Designing a minibinder against YxlF

The surface this binder covers is an exposed strand edge with a largely hydrophobic helical face beside it and charged residues around the rim. It belongs to YxlF, a putative ABC transporter ATP-binding protein from Thomasclavelia ramosa. Every structure here is a computer model, and every effect on binding is predicted from those models rather than measured.

The target sequence: MIESPAFYPNLSAYDNLKYYCILKGIIDRHKIEEVLEKVKLNNTGKKKFKQFSLGMKQRLGIALVILNNPDFIILDEPINGLDPLGISEIRETLLQLQQENITILISSHILSELYLVANKFGILEGGKIVKELSKEQLDNECSHCLLLKVNDIKKASVLLEEELKTANYKVLNDQEIRLYDYLDAQHIVSKAIVEKGIELYAISEIGVSLEEYFKNIIRDGE

The starting binder, 66 residues long: MKVEVTIRIFREDDFLAAEVTLNRSGRTIEIIIFADDPEEQDRRLARTVRVAKSIFEELDRRDAAQ

This is the structural model for those sequences.
């Protein structure tokens, strides 16, 4: 069955969802406020849908799909066409929804954004899942990073945060750090480590980009 | 078992989306597709409905295994 209503341009987020509650037979009006809070539209007041940014319009669409407490939601390209602020707002919405008891399947051609929100990854070919990976497995197989081997992890970690202004790293053991920043500037990292009196046993670039990794999996399926 | 499908199309200037609700035996899958143009929306709608039906099949298998 196909129905073609639209969001009403002259109605608020609340009033649009109220209309859809009536259509879907949802009686609990507290659900509207709850859903608006989850998508961060709870403070839009009387602002009309026609005055929403594209990102706000897309978040209202997400609100509509969670309105009836579904078992699954599928978001197909939820950040497509958005500017950086809009992408950030959707990312925050998705991370908040992840904390709820809702199963979410997301597609995106912007792989770096998908990586930030998903905890499990599936690769589809011909409508079938050809590979499934946890975030940890994906990190191990394709995360492009600098591997640092040093004598003093504590000093190195302080250096990274205080002097190089990055927290984007992971300590693997008492001698190894994976650094996910400075990939094109490892000479800055090595210089800073040595100047601080830390013994640097090795610095190397490891892993492949997400894009290269996904391309290799598709080629292997051929 | 039959799957009940409802499709709603949203078009407002820069906003083009399709909402799909699939129901089967008390389980609900909600889909929203954000597209740049109607032809792309139609293609992705067909693909995504197929994915949703596969999800129902997997849920049925997991329920039977319990």
């Amino acid at each position: 069955m196909i129905e073609s209503p639209a969001f009403y341009p002259n109605l608020s987020a609340y009033d649009n969802l109220k209309y859809y509650c009536i259509l879907k037979g949802i009686i609990d009006r507290h659900k509207i406020e709850e859903v608006l809070e989850k998508v961060k539209l709870n403070n839009t007041g009387k602002k009309k849908f026609k005055q929403f940014s594209l990102g706000m319009k897309q978040r209202l669409g997400i609100a509509l799909v969670i309105l009836n407490n579904p078992d699954f939601i599928i978001l197909d390209e939820p950040i497509n066409g958005l500017d950086p602020l809009g992408i950030s707002e959707i990312r925050e919405t998705l991370l908040q929804l992840q904390q709820e008891n809702i199963t979410i399947l997301i597609s995106s051609h912007i792989l770096s954004e998908l990586y930030l929100v998903a905890n499990k990854f599936g690769i589809l070919e011909g409508g079938k899942i050809v590979k499934e990976l946890s975030k940890e497995q994906l990190d191990n197989e394709c995360s492009h990073c600098l591997l640092l081997k040093v004598n003093d992890i504590k000093k190195a970690s302080v250096l990274l945060e205080e002097e190089l202004k990055t927290a984007n790293y992971k300590v693997l053991n008492d001698q190894e750090i994976r650094l996910y920043d400075y990939l094109d500037a490892q000479h800055i990292v090595s210089k800073a480590i040595v100047e601080k009196g830390i013994e640097l046993y090795a610095i190397s670039e490891i892993g492949v980009s997400l894009e290269e990794y996904f391309k290799n999996i598709i080629r292997d399926g051929e | 078992m039959k799957v009940e499908v409802t499709i709603r199309i949203f078009r407002e200037d820069d906003f083009l989306a399709a909402e799909v609700t699939l129901n089967r035996s008390g389980r609900t899958i909600e889909i929203i597709i954000f597209a740049d143009d109607p032809e792309e929306q139609d293609r992705r709608l067909a693909r995504t409905v197929r994915v949703a039906k596969s999800i129902f099949e997997e849920l049925d298998r997991r329920d039977a295994a319990q």

The binder's third strand pairs with the target's strand from F72 to D76, its helix lies over that strand, and its first two strands reach toward the target's F7 and K24. Each round makes substitutions in the binder and compares the result with the reference, the best design so far.

1. If the binder carries F34H, does its binding get stronger? No, it is predicted to weaken. F34, on the binder's third strand, rests against the target's Q58, I62, E77 and P78. Histidine keeps the backbone hydrogen bond to the target's D76, but of those neighbors it holds only Q58. The smaller, more polar ring probably fills this site less well.

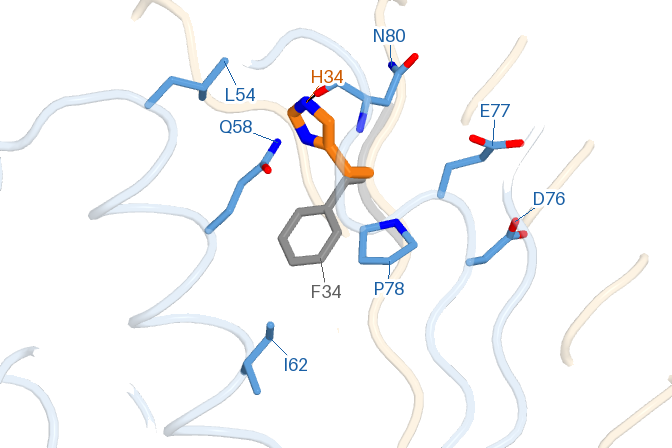
F34H near the target's Q58, I62, E77 and P78, with the old side chain in gray, the new one in orange and target residues in blue. The close-ups each come from a single predicted structure, whose polar contacts are dashed; the text follows the consensus of the predictions, so the two can differ.

2. What does T48Y do to binding? Predicted binding becomes stronger, and this design becomes the reference. On the binder's helix, threonine touches the target's I74 and hydrogen-bonds to its D76. Tyrosine does both and also lies against D76. That closer fit may explain the gain, which comes even though the binder's R47 loses its salt bridge to D76.

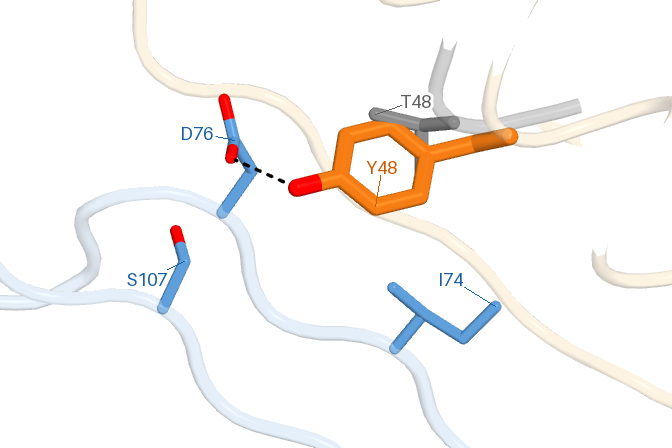
T48Y beside the target's I74, D76 and S107.

3. Is E30W a gain, a loss or neutral? A large predicted loss. E30, on the binder's third strand, forms a salt bridge with the target's K24 and touches its V65 and P70. Tryptophan keeps the backbone pairing and nonpolar contacts and reaches the target's N68, but it cannot form the salt bridge. The binder's F10, R27 and T28 also lose contacts, suggesting that the bulky ring is awkward in this setting.

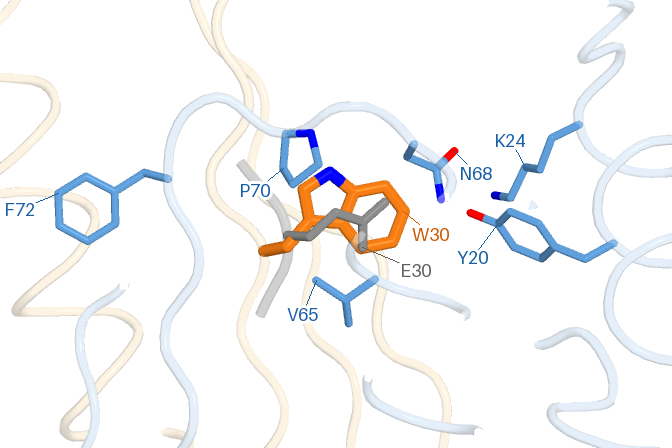
E30W among the target's K24, V65, N68 and P70.

4. How does D14G/D36Y fare against the reference? Worse, in the model. The binder's loop residue D14 leans on the target's L54 and pairs with its K57, whereas glycine only grazes L54. In another loop, D36 hardly reaches the target's N80, and tyrosine finds no lasting partner. The lost side chain at 14 is a plausible cause, but the two substitutions cannot be separated.

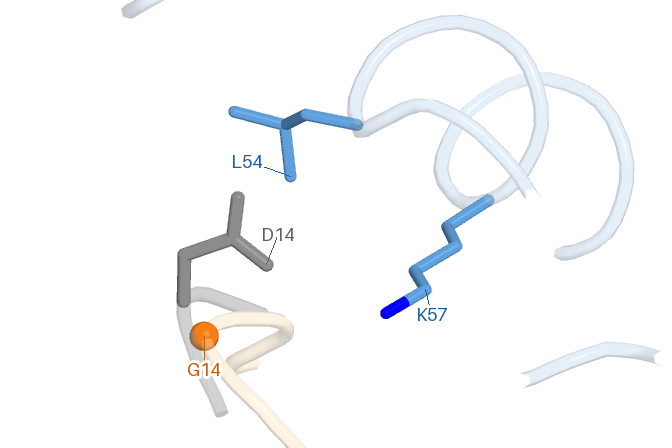
D14G beside the target's L54 and K57.

5. Does Y48R make a better or a worse binder? Neither: predicted binding stays comparable, and Y48 remains. Arginine gives up the tyrosine's contact with the target's I74, but still lies against D76 and now forms a salt bridge with it. The charge pairing may make up for the lost packing.

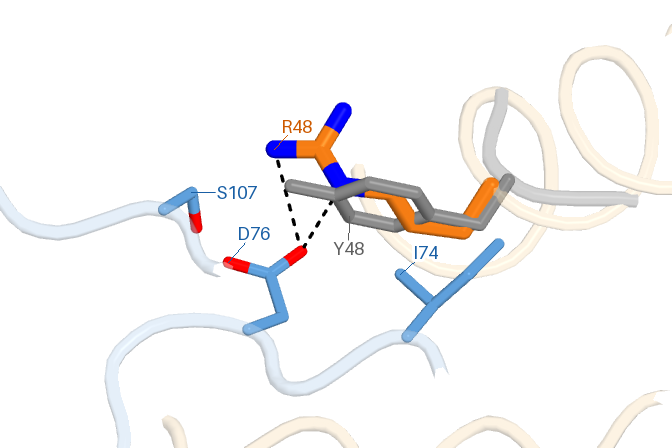
Y48R beside the target's I74 and D76.

6. Does F10W/F34L weaken or strengthen the association? It is expected to weaken it greatly. On the binder's first strand, F10 sits among the target's A6, F7, Y20 and L64, and tryptophan loses Y20. Leucine at 34 keeps only the target's Q58 and drops the backbone bond to D76. The binder's I7 and D14 lose interactions too, so the disturbance spreads beyond the substituted sites.

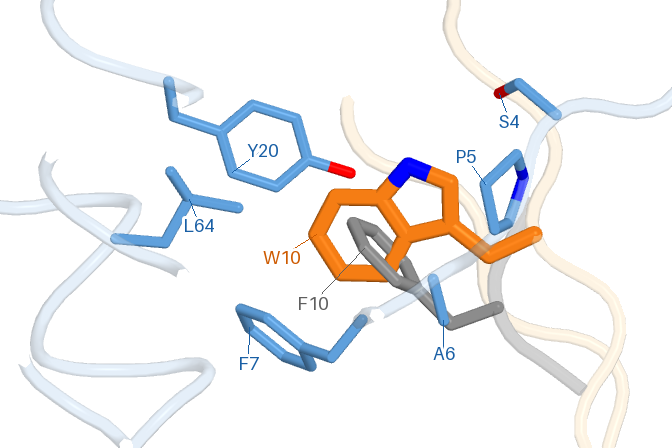
F10W among the target's A6, F7, Y20 and L64.

7. With F34L alone, does binding get stronger? No, the model has it weakening. Leucine touches the target's Q58 and P78 but misses I62, E77 and the backbone bond to D76. Taken with the histidine result, this suggests that the site needs a broad, nonpolar ring. The loss is smaller than in round 6, so F10W probably adds a cost there.

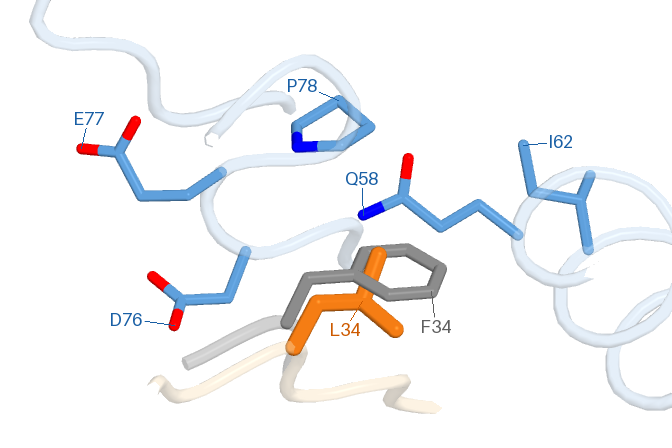
F34L near the target's Q58, I62, E77 and P78.

8. What effect does E12S/E30W have? Predicted binding becomes much stronger, and both substitutions enter the reference. E12, on the binder's first strand, lies against the target's P9 and F49, while serine just brushes A6 and F49. W30 again gives up the salt bridge to the target's K24 and touches V65 and N68.

   The binder's first strand also pairs differently: its I7 trades a backbone bond with the target's E3 for one with I2, and its I9 now bonds to I2 and touches M1. Since E30W alone is a large predicted loss, the small serine may be letting this strand settle into a better arrangement. E12S is not tested alone, so the gain belongs to the pair.

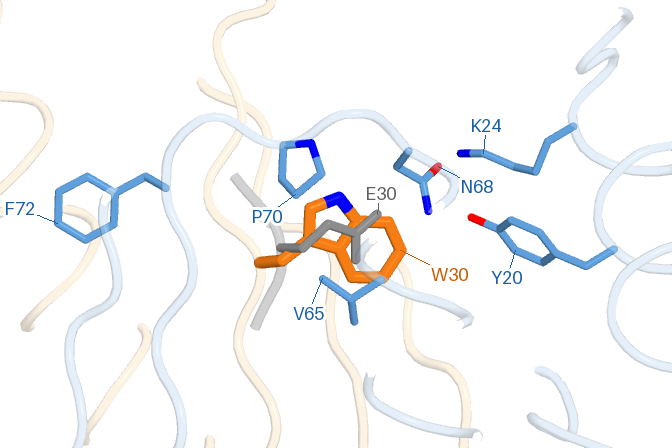
E30W, made together with E12S, among the target's K24, V65, N68 and P70.

9. Does E19M count as a gain, a loss or neutral? A predicted loss. E19, on the binder's second strand, forms a salt bridge with the target's K24. Methionine instead nestles against the target's A6, F7, G61 and L64, and in the altered pose the binder's D14 parts from L54 and K57. The added hydrophobic contact apparently does not repay these losses.

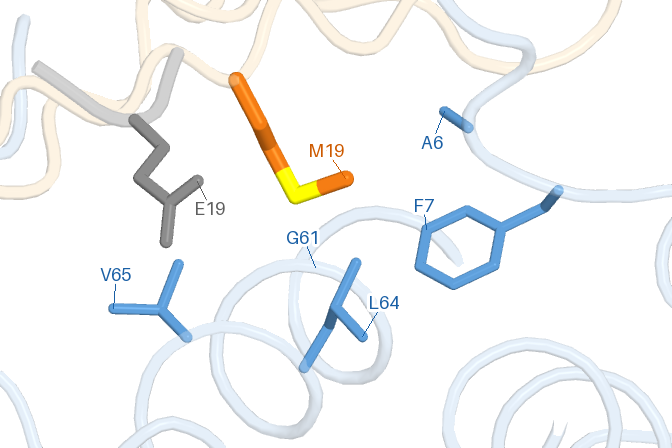
E19M near the target's A6, F7, G61 and L64, with the old binder laid onto the new pose.

10. How does R8K/D14I compare with the reference? About equally in the prediction, so neither is kept. Lysine at 8, like arginine, leaves a positive charge near the target's K24. Isoleucine at 14 loses the salt bridge but fits against the target's L54, K57 and Q58. Packing can seemingly stand in for charge here, an option glycine lacks.

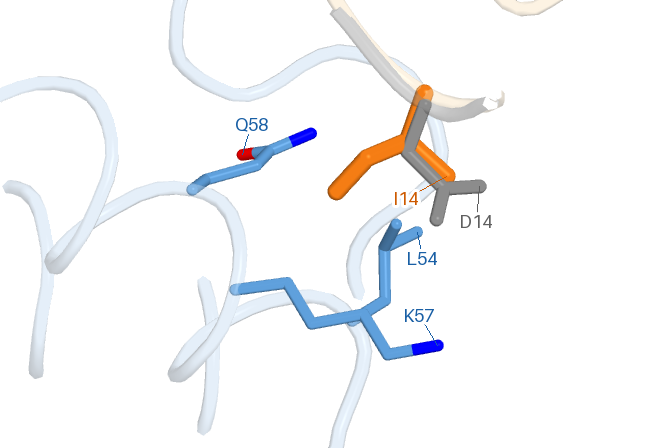
D14I beside the target's L54, K57 and Q58.

11. Is the binder better or worse with I7G/S12I? Much worse, by the prediction. Glycine at 7 keeps the backbone bond to the target's I2 but loses contact with M1. Isoleucine at 12 presses on the target's A6, F7 and F49 more than serine does, while the binder's R11 loses its backbone bonds to S4 and A6. Either a more flexible strand or crowding at 12 could undo that pairing.

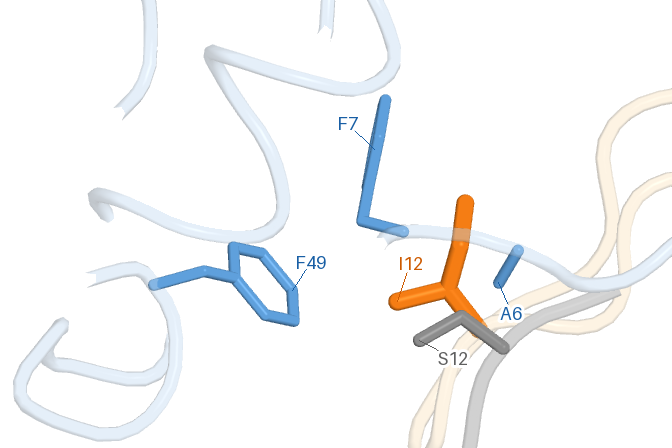
S12I beside the target's A6, F7 and F49.

12. Does V51L/S54E weaken or strengthen the association? In the model it does neither, and the reference stands. Both positions are on the binder's helix. Leucine at 51, like valine, only skims the target's I74 and L105, and neither serine nor glutamate at 54 makes a lasting contact.

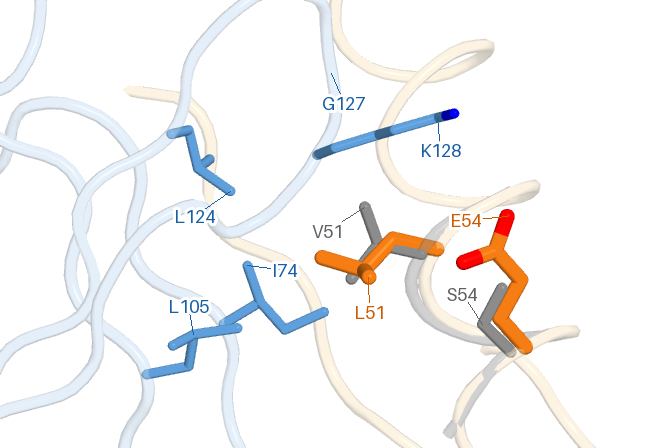
V51L/S54E with the target's I74, L105 and K128.

13. Would T28V/I33L tighten binding? No, it is expected to stay about the same, and neither is kept. On the binder's third strand, position 28 only brushes the target's D71 and F72 before and after, and leucine at 33 meets the target's D76 as isoleucine does. These similarly sized side chains seem to do the same jobs.

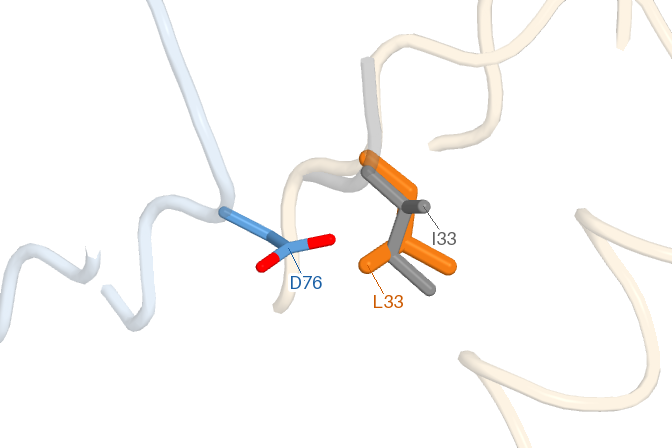
I33L beside the target's D76.

14. What follows from Y48N? Predicted binding is essentially unchanged, and tyrosine stays. In this reference, Y48 touches the target's I74 and D76 and hydrogen-bonds to D76 and S107. Asparagine keeps only the interactions with D76, so the ring appears dispensable. Tyrosine, arginine and asparagine all combine a polar bond with packing against D76, which may be what sets them apart from threonine.

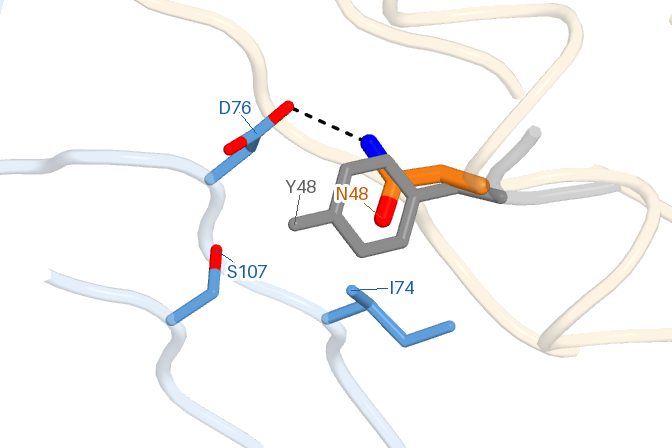
Y48N beside the target's I74, D76 and S107.

15. Is E57A a gain, a loss or neutral? Neutral in the prediction, and it is not carried forward. Neither glutamate nor alanine at this position on the binder's helix makes a consistent contact with the target, so there is probably little to gain or lose.

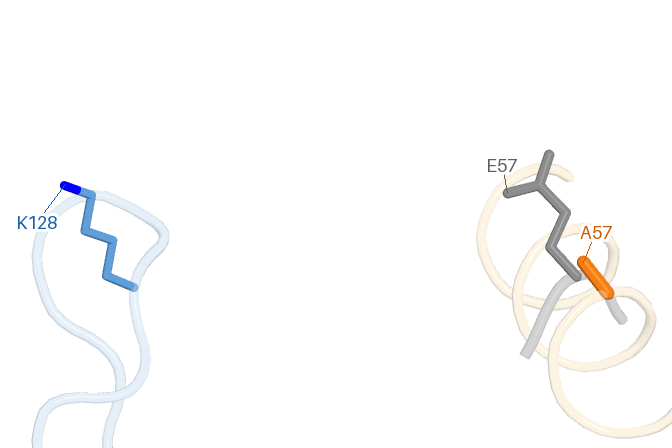
E57A with the target's K128.

16. How does I31Y/S54N fare? Far worse, according to the model. Tyrosine at 31, on the binder's third strand, touches the target's I74 as isoleucine does, and position 54 still has no stable partner. However, the binder's Y48 loses the target's I74 and S107, and its I55 loses F72. The larger ring may be pushing the binder's helix away, though I31Y is not tested alone.

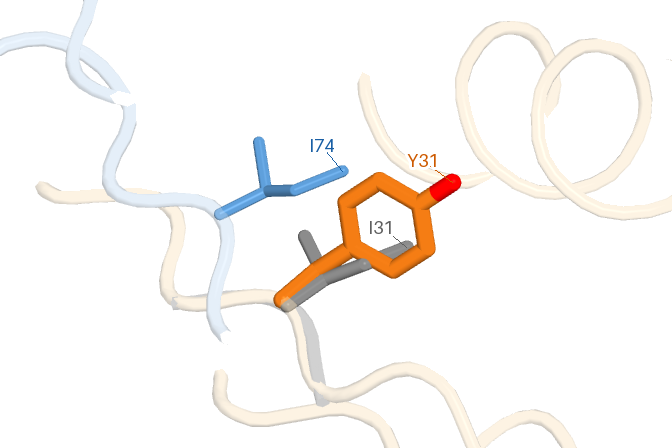
I31Y beside the target's I74.

The best design overall comes from round 8 and carries E12S/E30W/T48Y. It is predicted to bind far better than the starting design, with a confidently modelled interface.

Its sequence: MKVEVTIRIFRSDDFLAAEVTLNRSGRTIWIIIFADDPEEQDRRLARYVRVAKSIFEELDRRDAAQ

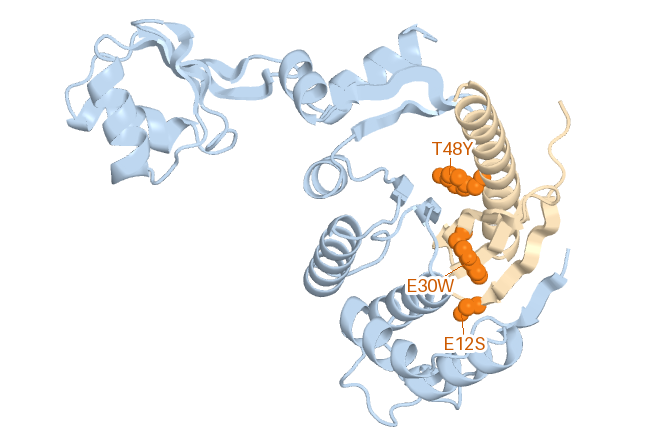
The final complex, with the target in pale blue, the binder in pale orange and side chains that differ from the start as orange spheres.

For this target, the predictions favor backbone pairing along two stretches: the binder's third strand with the target's F72 to D76, and its first strand with the target's I2 to A6. Hydrophobic side chains fill in around them, with the binder's I29 and I31 on the target's I74, and its I32 on I62 and V65. Phenylalanine is preferred at binder position 34, and probably at 10.

Among the binder's polar positions, the models favor glutamate at 19, facing the target's K24, and a side chain at 48 that both packs against and bonds to the target's D76. Position 14 seems to accept either charge pairing or packing. Tryptophan at 30 is favored when serine accompanies it at 12, but not alongside the original glutamate.

The predictions argue against histidine or leucine at 34 and methionine at 19. Glycine at 7 or 14, tryptophan at 10, isoleucine at 12 and tyrosine at 31 also deserve caution, although each appears only in a paired substitution.